Tuning a minibinder against a bacterial cysteine methyltransferase

The target is a cysteine methyltransferase, or possibly one domain of it, from the bacterial candidate phyla.

Target sequence: MGLFDDIREVVRKIPKGKVSTYGDIAAMVGTTDARKAGWALHGNQDKTIPCHRVVKKDGTLAKNFSLGGWDEQQKLLEADGVVFTTDHQVDMETYRWNGGR

The starting binder has 76 residues: SEEEEEERYLEEFAELVSDFSLSEARILLRILKIWLENNEDNPELKRDVRLTKLYVAVLLGQIEVMEDEEEEEQQQ

Predicted starting complex, target first:
Amino acid sequence: MGLFDDIREVVRKIPKGKVSTYGDIAAMVGTTDARKAGWALHGNQDKTIPCHRVVKKDGTLAKNFSLGGWDEQQKLLEADGVVFTTDHQVDMETYRWNGGR
Amino acid sequence: SEEEEEERYLEEFAELVSDFSLSEARILLRILKIWLENNEDNPELKRDVRLTKLYVAVLLGQIEVMEDEEEEEQQQ
Repeated sequence: MGLFDDIREVVRKIPKGKVSTYGDIAAMVGTTDARKAGWALHGNQDKTIPCHRVVKKDGTLAKNFSLGGWDEQQKLLEADGVVFTTDHQVDMETYRWNGGR
Repeated sequence: SEEEEEERYLEEFAELVSDFSLSEARILLRILKIWLENNEDNPELKRDVRLTKLYVAVLLGQIEVMEDEEEEEQQQ
């Protein structure tokens, strides 16, 4: 049971139509190093993990998301119900998930 | 299993590159991408190609976060 698995299990909890940040996910597993979330999510091979729901702190999408980059990530988030008024940037006040309060 | 072994390799690779600067990470990324371009169609290297693709993915994840942190600091 590694840190990567712990990170992926937290990401699995992000509701459809919501997002979290690399830093928020890292904090939820007890680390201040957001890079650990980047490692686990970009190296993830389990298609059931909704990695597209993790974005940068200001809501900017990941330029290197999968093969299609942030255009692919945006399409996946739009299919979840996220509305973009600025391409490749999520309105974090509206869509940021707070860990399930 | 083969997947558990790959996961261990990915964790070890992440530890190796965790002390890299952005410049160092970008150089390694370029080297790995060039290797893949030259070898990804070689069936004798199928496992090496798969593992290298996973290393590229981990490295991109690190770079993504490091660039986010750097941009945040510069905008302050």

The target's site combines helical residues, including Phe4, Arg8, Tyr22, Arg35, Trp39 and His42, with loop residues such as Gln45, Lys56, Lys57 and Asn64. The binder meets it with its first and third helices. Every structure and binding effect here is a model prediction, and experiments could show otherwise. Each trial makes its swaps in the binder, starting from the running best.

Binder Asp68 rests against target Lys56 and hydrogen bonds to the backbone of Lys57. Is D68E worth synthesizing for tighter binding?

Prediction: yes, likely worth it. Glu68 keeps these contacts, although binder Glu72 loses its salt bridge to target Lys57. The longer acid may reach the lysines more comfortably. D68E is carried forward.

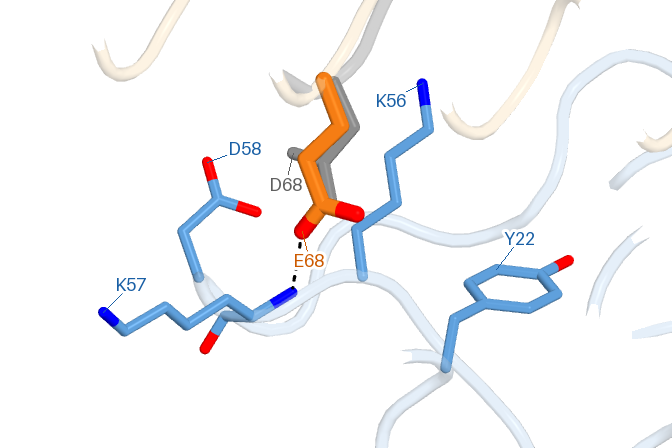
D68E near target Lys56 and Lys57, with the old side chain gray, the new one orange and target residues blue. In every panel, a dashed line is a polar contact in that particular model; only those that persist from model to model count as bonds in the text.

Binder Glu69 forms a salt bridge with target Arg35 but also lies near Asp33. Does E69R make the binder bind better?

Prediction: no, it binds worse. Arg69 puts a positive charge beside target Arg35, probably turning attraction into repulsion.

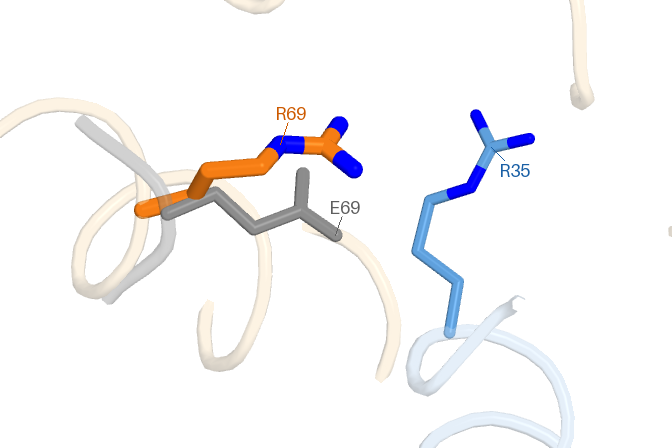
E69R beside target Arg35.

Binder Val17, on the first helix, has no consistent contact with the target. If we introduce V17I, does binding go down?

Prediction: no, it goes up. Ile17 just reaches target Trp39, and its extra carbon may help cover the ring. V17I joins the running best.

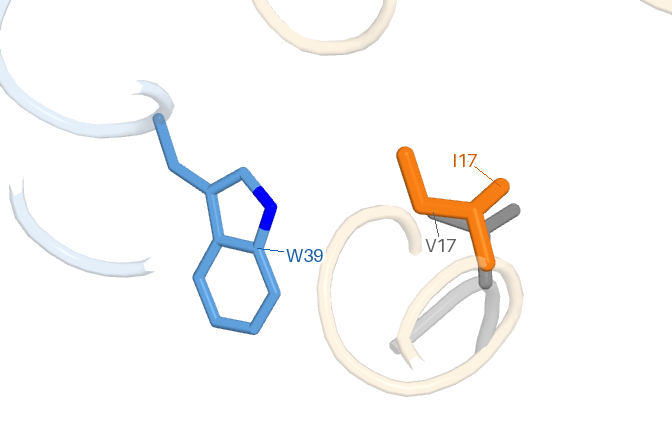
V17I beside target Trp39.

Binder Gly61, on the third helix, brushes target Gly38 and His42. Is G61M worth making?

Prediction: no, it probably binds far worse. The model cannot place this binder with confidence. The helix may pass too close to the target here to fit a methionine.

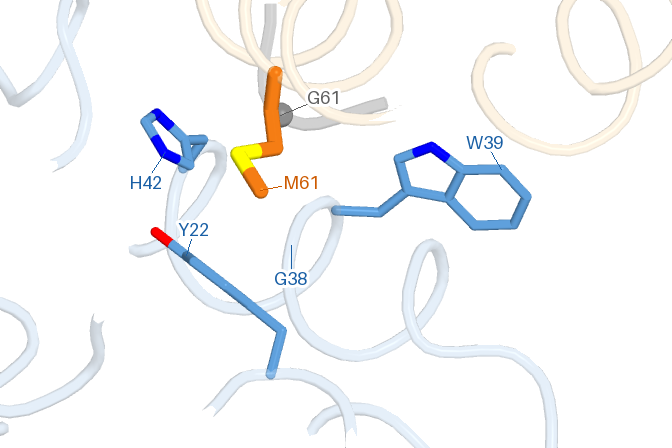
G61M with target Tyr22, Gly38, Trp39 and His42.

Binder Leu54 lies against target Gln45. Does L54K improve binding?

Prediction: no, it weakens it. Lys54 still meets that glutamine, but binder Arg50 loses its hydrogen bond to it. A new positive charge one turn away may unsettle the arginine.

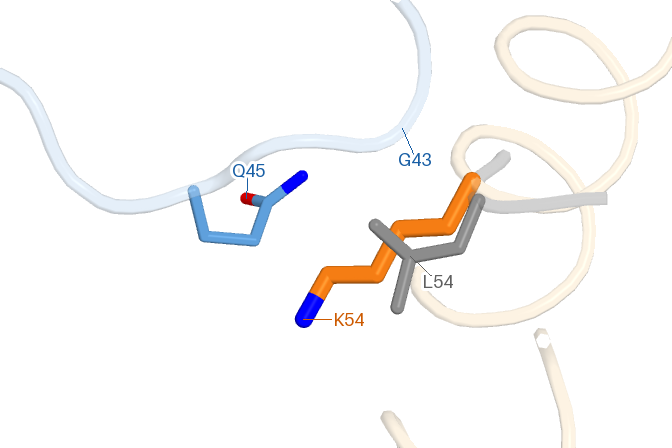
L54K near target Gly43 and Gln45.

Back at binder Gly61, with its light touch on target Gly38 and His42, does binding drop with G61R?

Prediction: yes, it drops sharply. Again no reliable binding arrangement emerges. Since neutral methionine and charged arginine fare alike, size is the likelier problem.

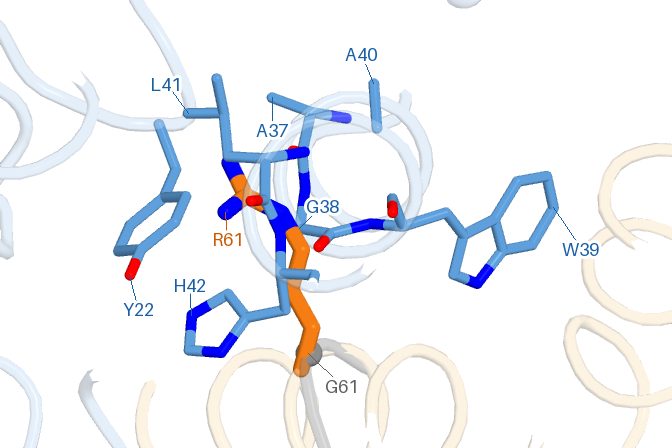
G61R laid onto the earlier design's pose, with target Tyr22, Gly38, Trp39 and His42.

Binder Val65 nestles against target Tyr22, Ala34 and Arg35, while binder Glu68 contacts Lys56 and the Lys57 backbone. Is V65L+E68P worth synthesizing?

Prediction: no, it likely binds much worse. Leu65 keeps the same neighbors, but Pro68 only grazes target Lys56 and lacks the hydrogen bond. Binder Met66 leaves target Arg35, though binder Glu64 gains contacts with Lys56 and Lys63. Proline may distort the helix, but the two swaps cannot be judged separately.

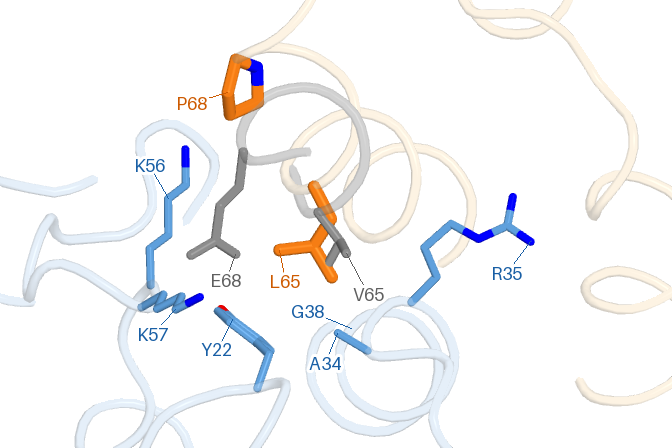
V65L+E68P with target Tyr22, Ala34, Arg35, Lys56 and Lys57.

Binder Glu6 skims target Gln45, and binder Glu11 leans on Phe4. Does E6T+E11D help binding?

Prediction: no, it binds far worse. The new residues keep those contacts, while binder Glu7 moves off target Phe4 and away from Asp5. That hardly explains so large a drop. Threonine and aspartate both suit helices less than glutamate does, which may matter.

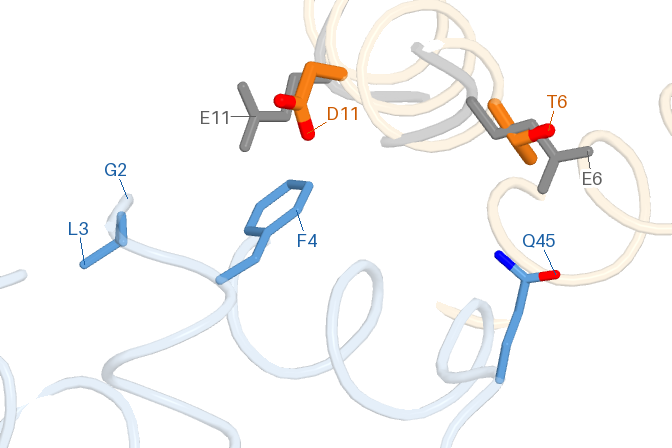
E6T+E11D near target Phe4 and Gln45.

Binder Leu60 sits against target Asn64. Does binding go down with L60I?

Prediction: yes, by a lot. Ile60 meets the same asparagine, so the contacts offer no explanation. Isoleucine branches closer to the backbone and may fit this helical position less well.

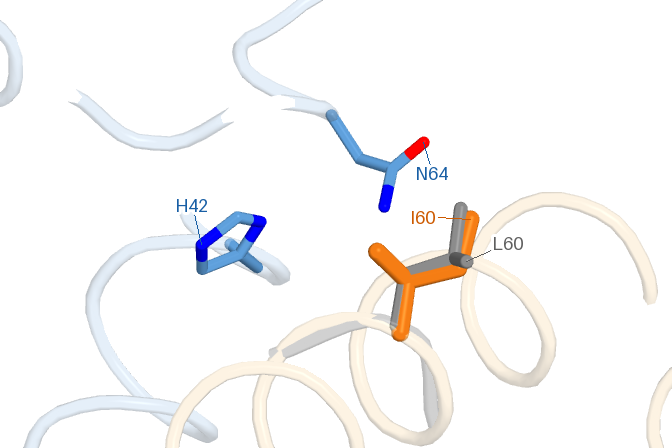
L60I near target His42 and Asn64.

Binder Ala57 lightly touches target His42 and Gly43. Is A57G a variant worth making?

Prediction: no, it probably binds worse. Gly57 stays near the same residues, and binder Glu7 slips off target Phe4. Glycine's flexibility may loosen the third helix.

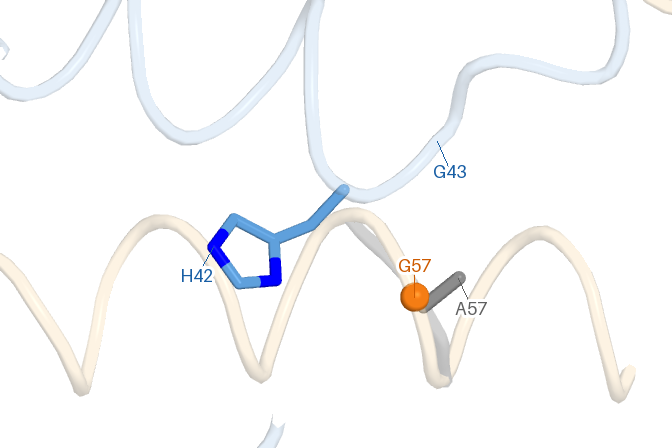
A57G beside target His42 and Gly43.

Binder Leu10 grazes target Phe4 and Gly43, and binder Glu11 rests on Phe4. Does L10Q+E11P strengthen binding?

Prediction: no, it binds worse. Gln10 sits more firmly on its neighbors and hydrogen bonds to target Arg8 and the Trp39 backbone. Pro11 stays on target Phe4, and binder Leu54 gains Gly43. However, binder Glu7 loses its contacts, including a salt bridge to target Arg8. Proline may disturb the helix enough to outweigh the gains, though neither swap is tested alone.

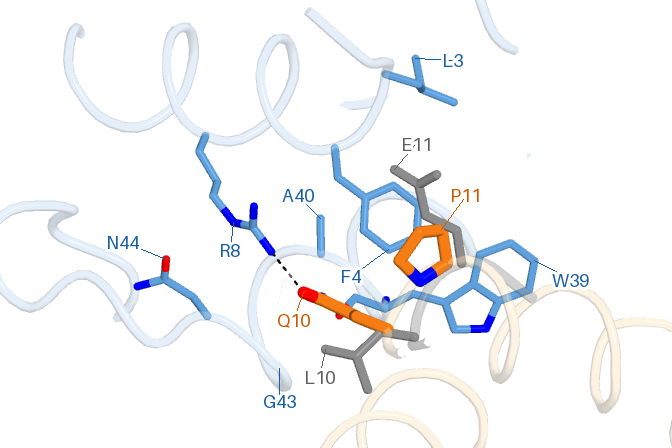
L10Q+E11P with target Phe4, Arg8, Trp39 and Gly43.

Binder Ala14 and Ser18 both lie against target Trp39, and Ser18 makes a backbone hydrogen bond with target Arg35. If we introduce A14Y+S18W, does binding fall?

Prediction: yes, steeply. The model finds no convincing placement for the binder. One or both large rings may crowd a space that small side chains already fill.

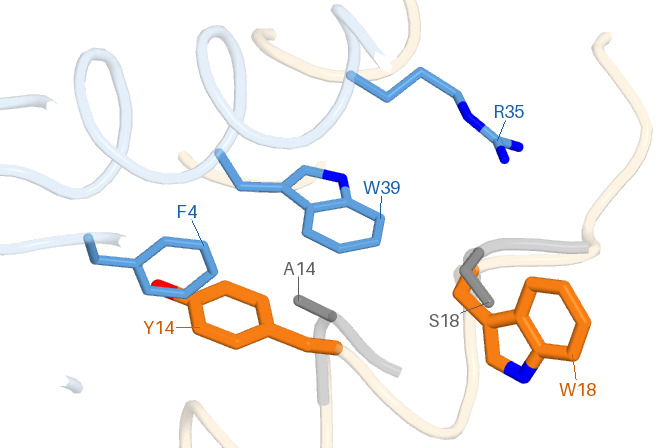
A14Y+S18W with target Phe4, Arg35 and Trp39.

Binder Glu6 is just within reach of target Gln45, and binder Glu68 engages Lys56 and the Lys57 backbone. Is E6D+E68N worth synthesizing?

Prediction: no, it likely binds far worse. Asp6 gains a hydrogen bond to target Gln45 as binder Arg50 loses its own, and binder Glu7 leaves Phe4. Asn68 still touches target Lys56 but drops the bond to Lys57. Removing an acid beside the lysines is a plausible cause, though E6D may contribute.

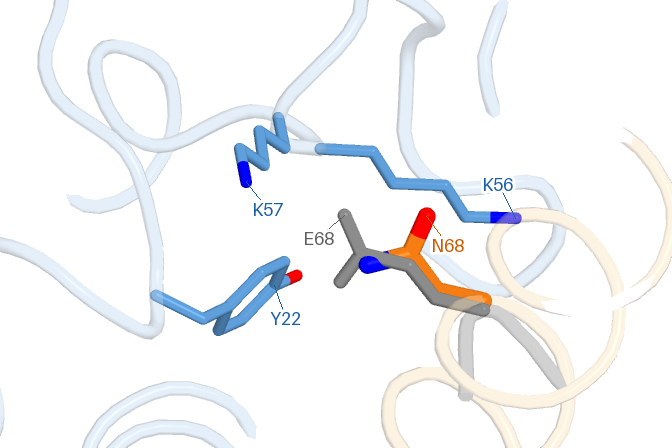
E68N with target Tyr22, Lys56 and Lys57.

Binder Glu11 contacts target Phe4. Binder Glu64 fits against target Tyr22, Lys56 and Ala62, forms a salt bridge with Lys56, and hydrogen bonds to the Lys63 and Asn64 backbone and the Asn64 side chain. Does E11V+E64Q bind better?

Prediction: no, much worse. Val11 stays on target Phe4. Gln64 hydrogen bonds to target Tyr22 but gives up the salt bridge and the bonds to the loop. That lost network is the likelier cause, although the swaps come together.

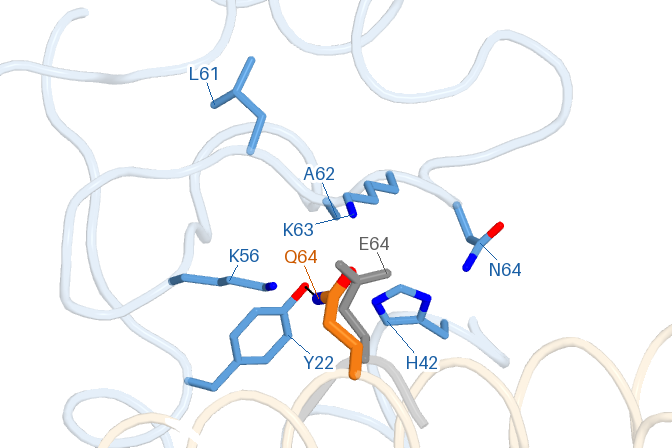
E64Q with target Tyr22, Lys56, Ala62, Lys63 and Asn64.

Binder Glu6 skims target Gln45, while binder Gln62 lies on Arg35 and hydrogen bonds to Trp39. Does E6I+Q62H lower binding?

Prediction: no, it raises it. Ile6 remains at the fringe, and binder Glu7 loses touch with target Phe4. His62 keeps the glutamine's contacts and also presses against target Trp39. Its ring may suit the tryptophan, but the credit belongs to the pair, and both swaps are carried forward.

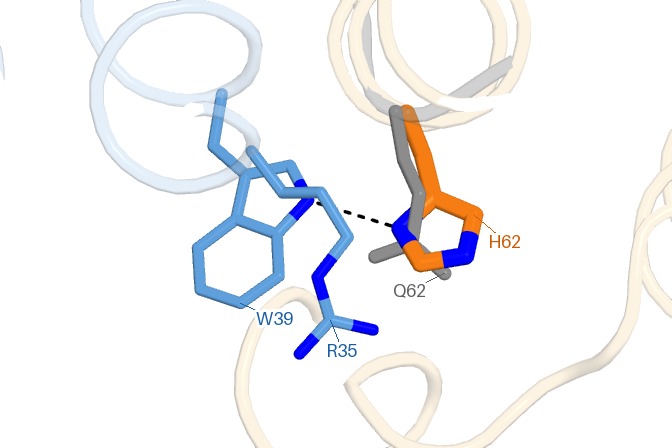
Q62H beside target Arg35 and Trp39.

In this new running best, binder Leu60 still rests on target Asn64. Is L60I worth making here?

Prediction: no, it probably binds worse. Ile60 keeps that contact, but binder Glu64 trades its bonds to target Lys56 and Asn64 for a hydrogen bond to His42. A poorer fit at position 60 may shift the acid one turn along.

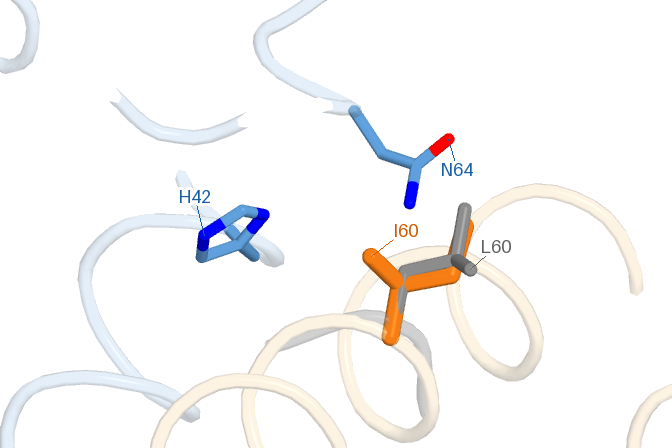
L60I with target His42 and Asn64.

Binder Arg50 hydrogen bonds to target Gln45, and binder Leu60 contacts Asn64. Does R50K+L60I improve binding?

Prediction: no, it binds worse. Lys50 hardly reaches target Gln45, Ile60 stays on Asn64, and binder Glu64 again loses its salt bridge. L60I is unfavorable by itself, so the cost of R50K is unclear.

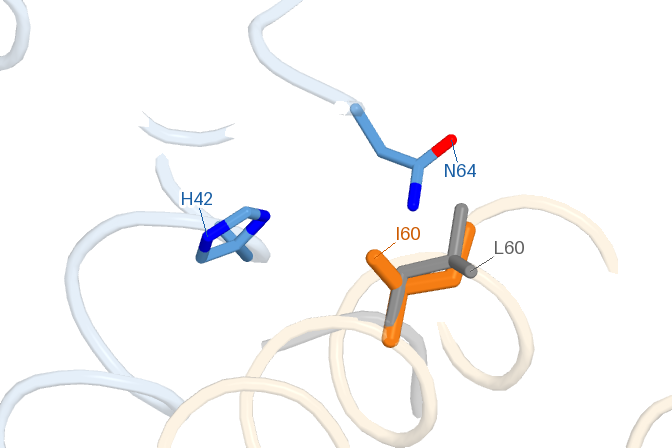
L60I near target His42 and Asn64.

Binder Ala57 now just brushes target His42. If we introduce A57N, does binding go down?

Prediction: no, it holds about steady. Asn57 lightly touches target His42 and Gly43, suggesting room for a modest side chain but little to gain. The running best keeps alanine.

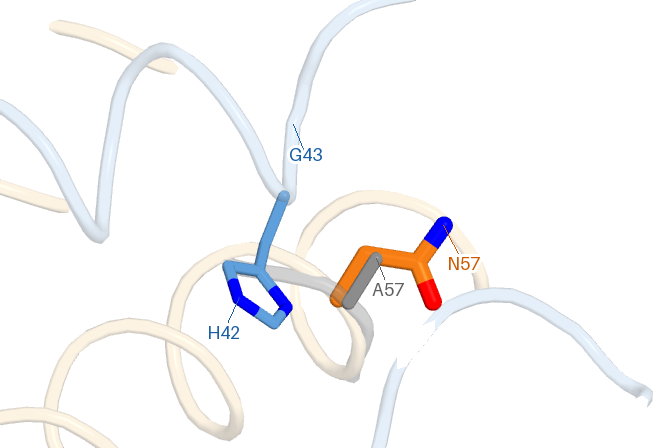
A57N beside target His42 and Gly43.

The best design overall carries E6I+V17I+Q62H+D68E. It is predicted to bind far better than the start, with a confidently modelled interface.

Final sequence: SEEEEIERYLEEFAELISDFSLSEARILLRILKIWLENNEDNPELKRDVRLTKLYVAVLLGHIEVMEEEEEEEQQQ

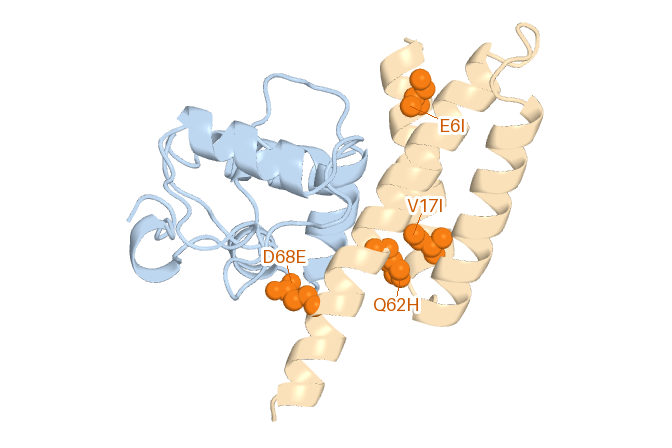
The whole final complex, with the target pale blue, the binder pale orange and the side chains changed from the start as orange spheres.

So what does this target want? The predictions favor acids facing its positive residues: binder Glu64 at target Lys56 and the loop around Asn64, Glu68 at Lys56 and Lys57, Glu7 at Arg8, and glutamate over arginine at binder position 69.

They also favor a close fit around target Trp39, made by the binder's small Ala14 and Ser18, nonpolar Ile17 and Val58, and hydrogen-bonding His62, whose gain comes paired with Ile6. Nonpolar binder residues Val65 and Met66 cover target Arg35, Leu60 meets Asn64, and Leu54 works alongside hydrogen-bonding Arg50 at Gln45.

The clearest things to avoid, in these predictions, are a long side chain in place of binder Gly61, isoleucine at 60, glycine at 57 and positive charge at 54 or 69. On the less certain evidence of paired swaps, the predictions also disfavor large rings at 14 and 18, prolines in the contact helices, and removing the charge at 64 or 68.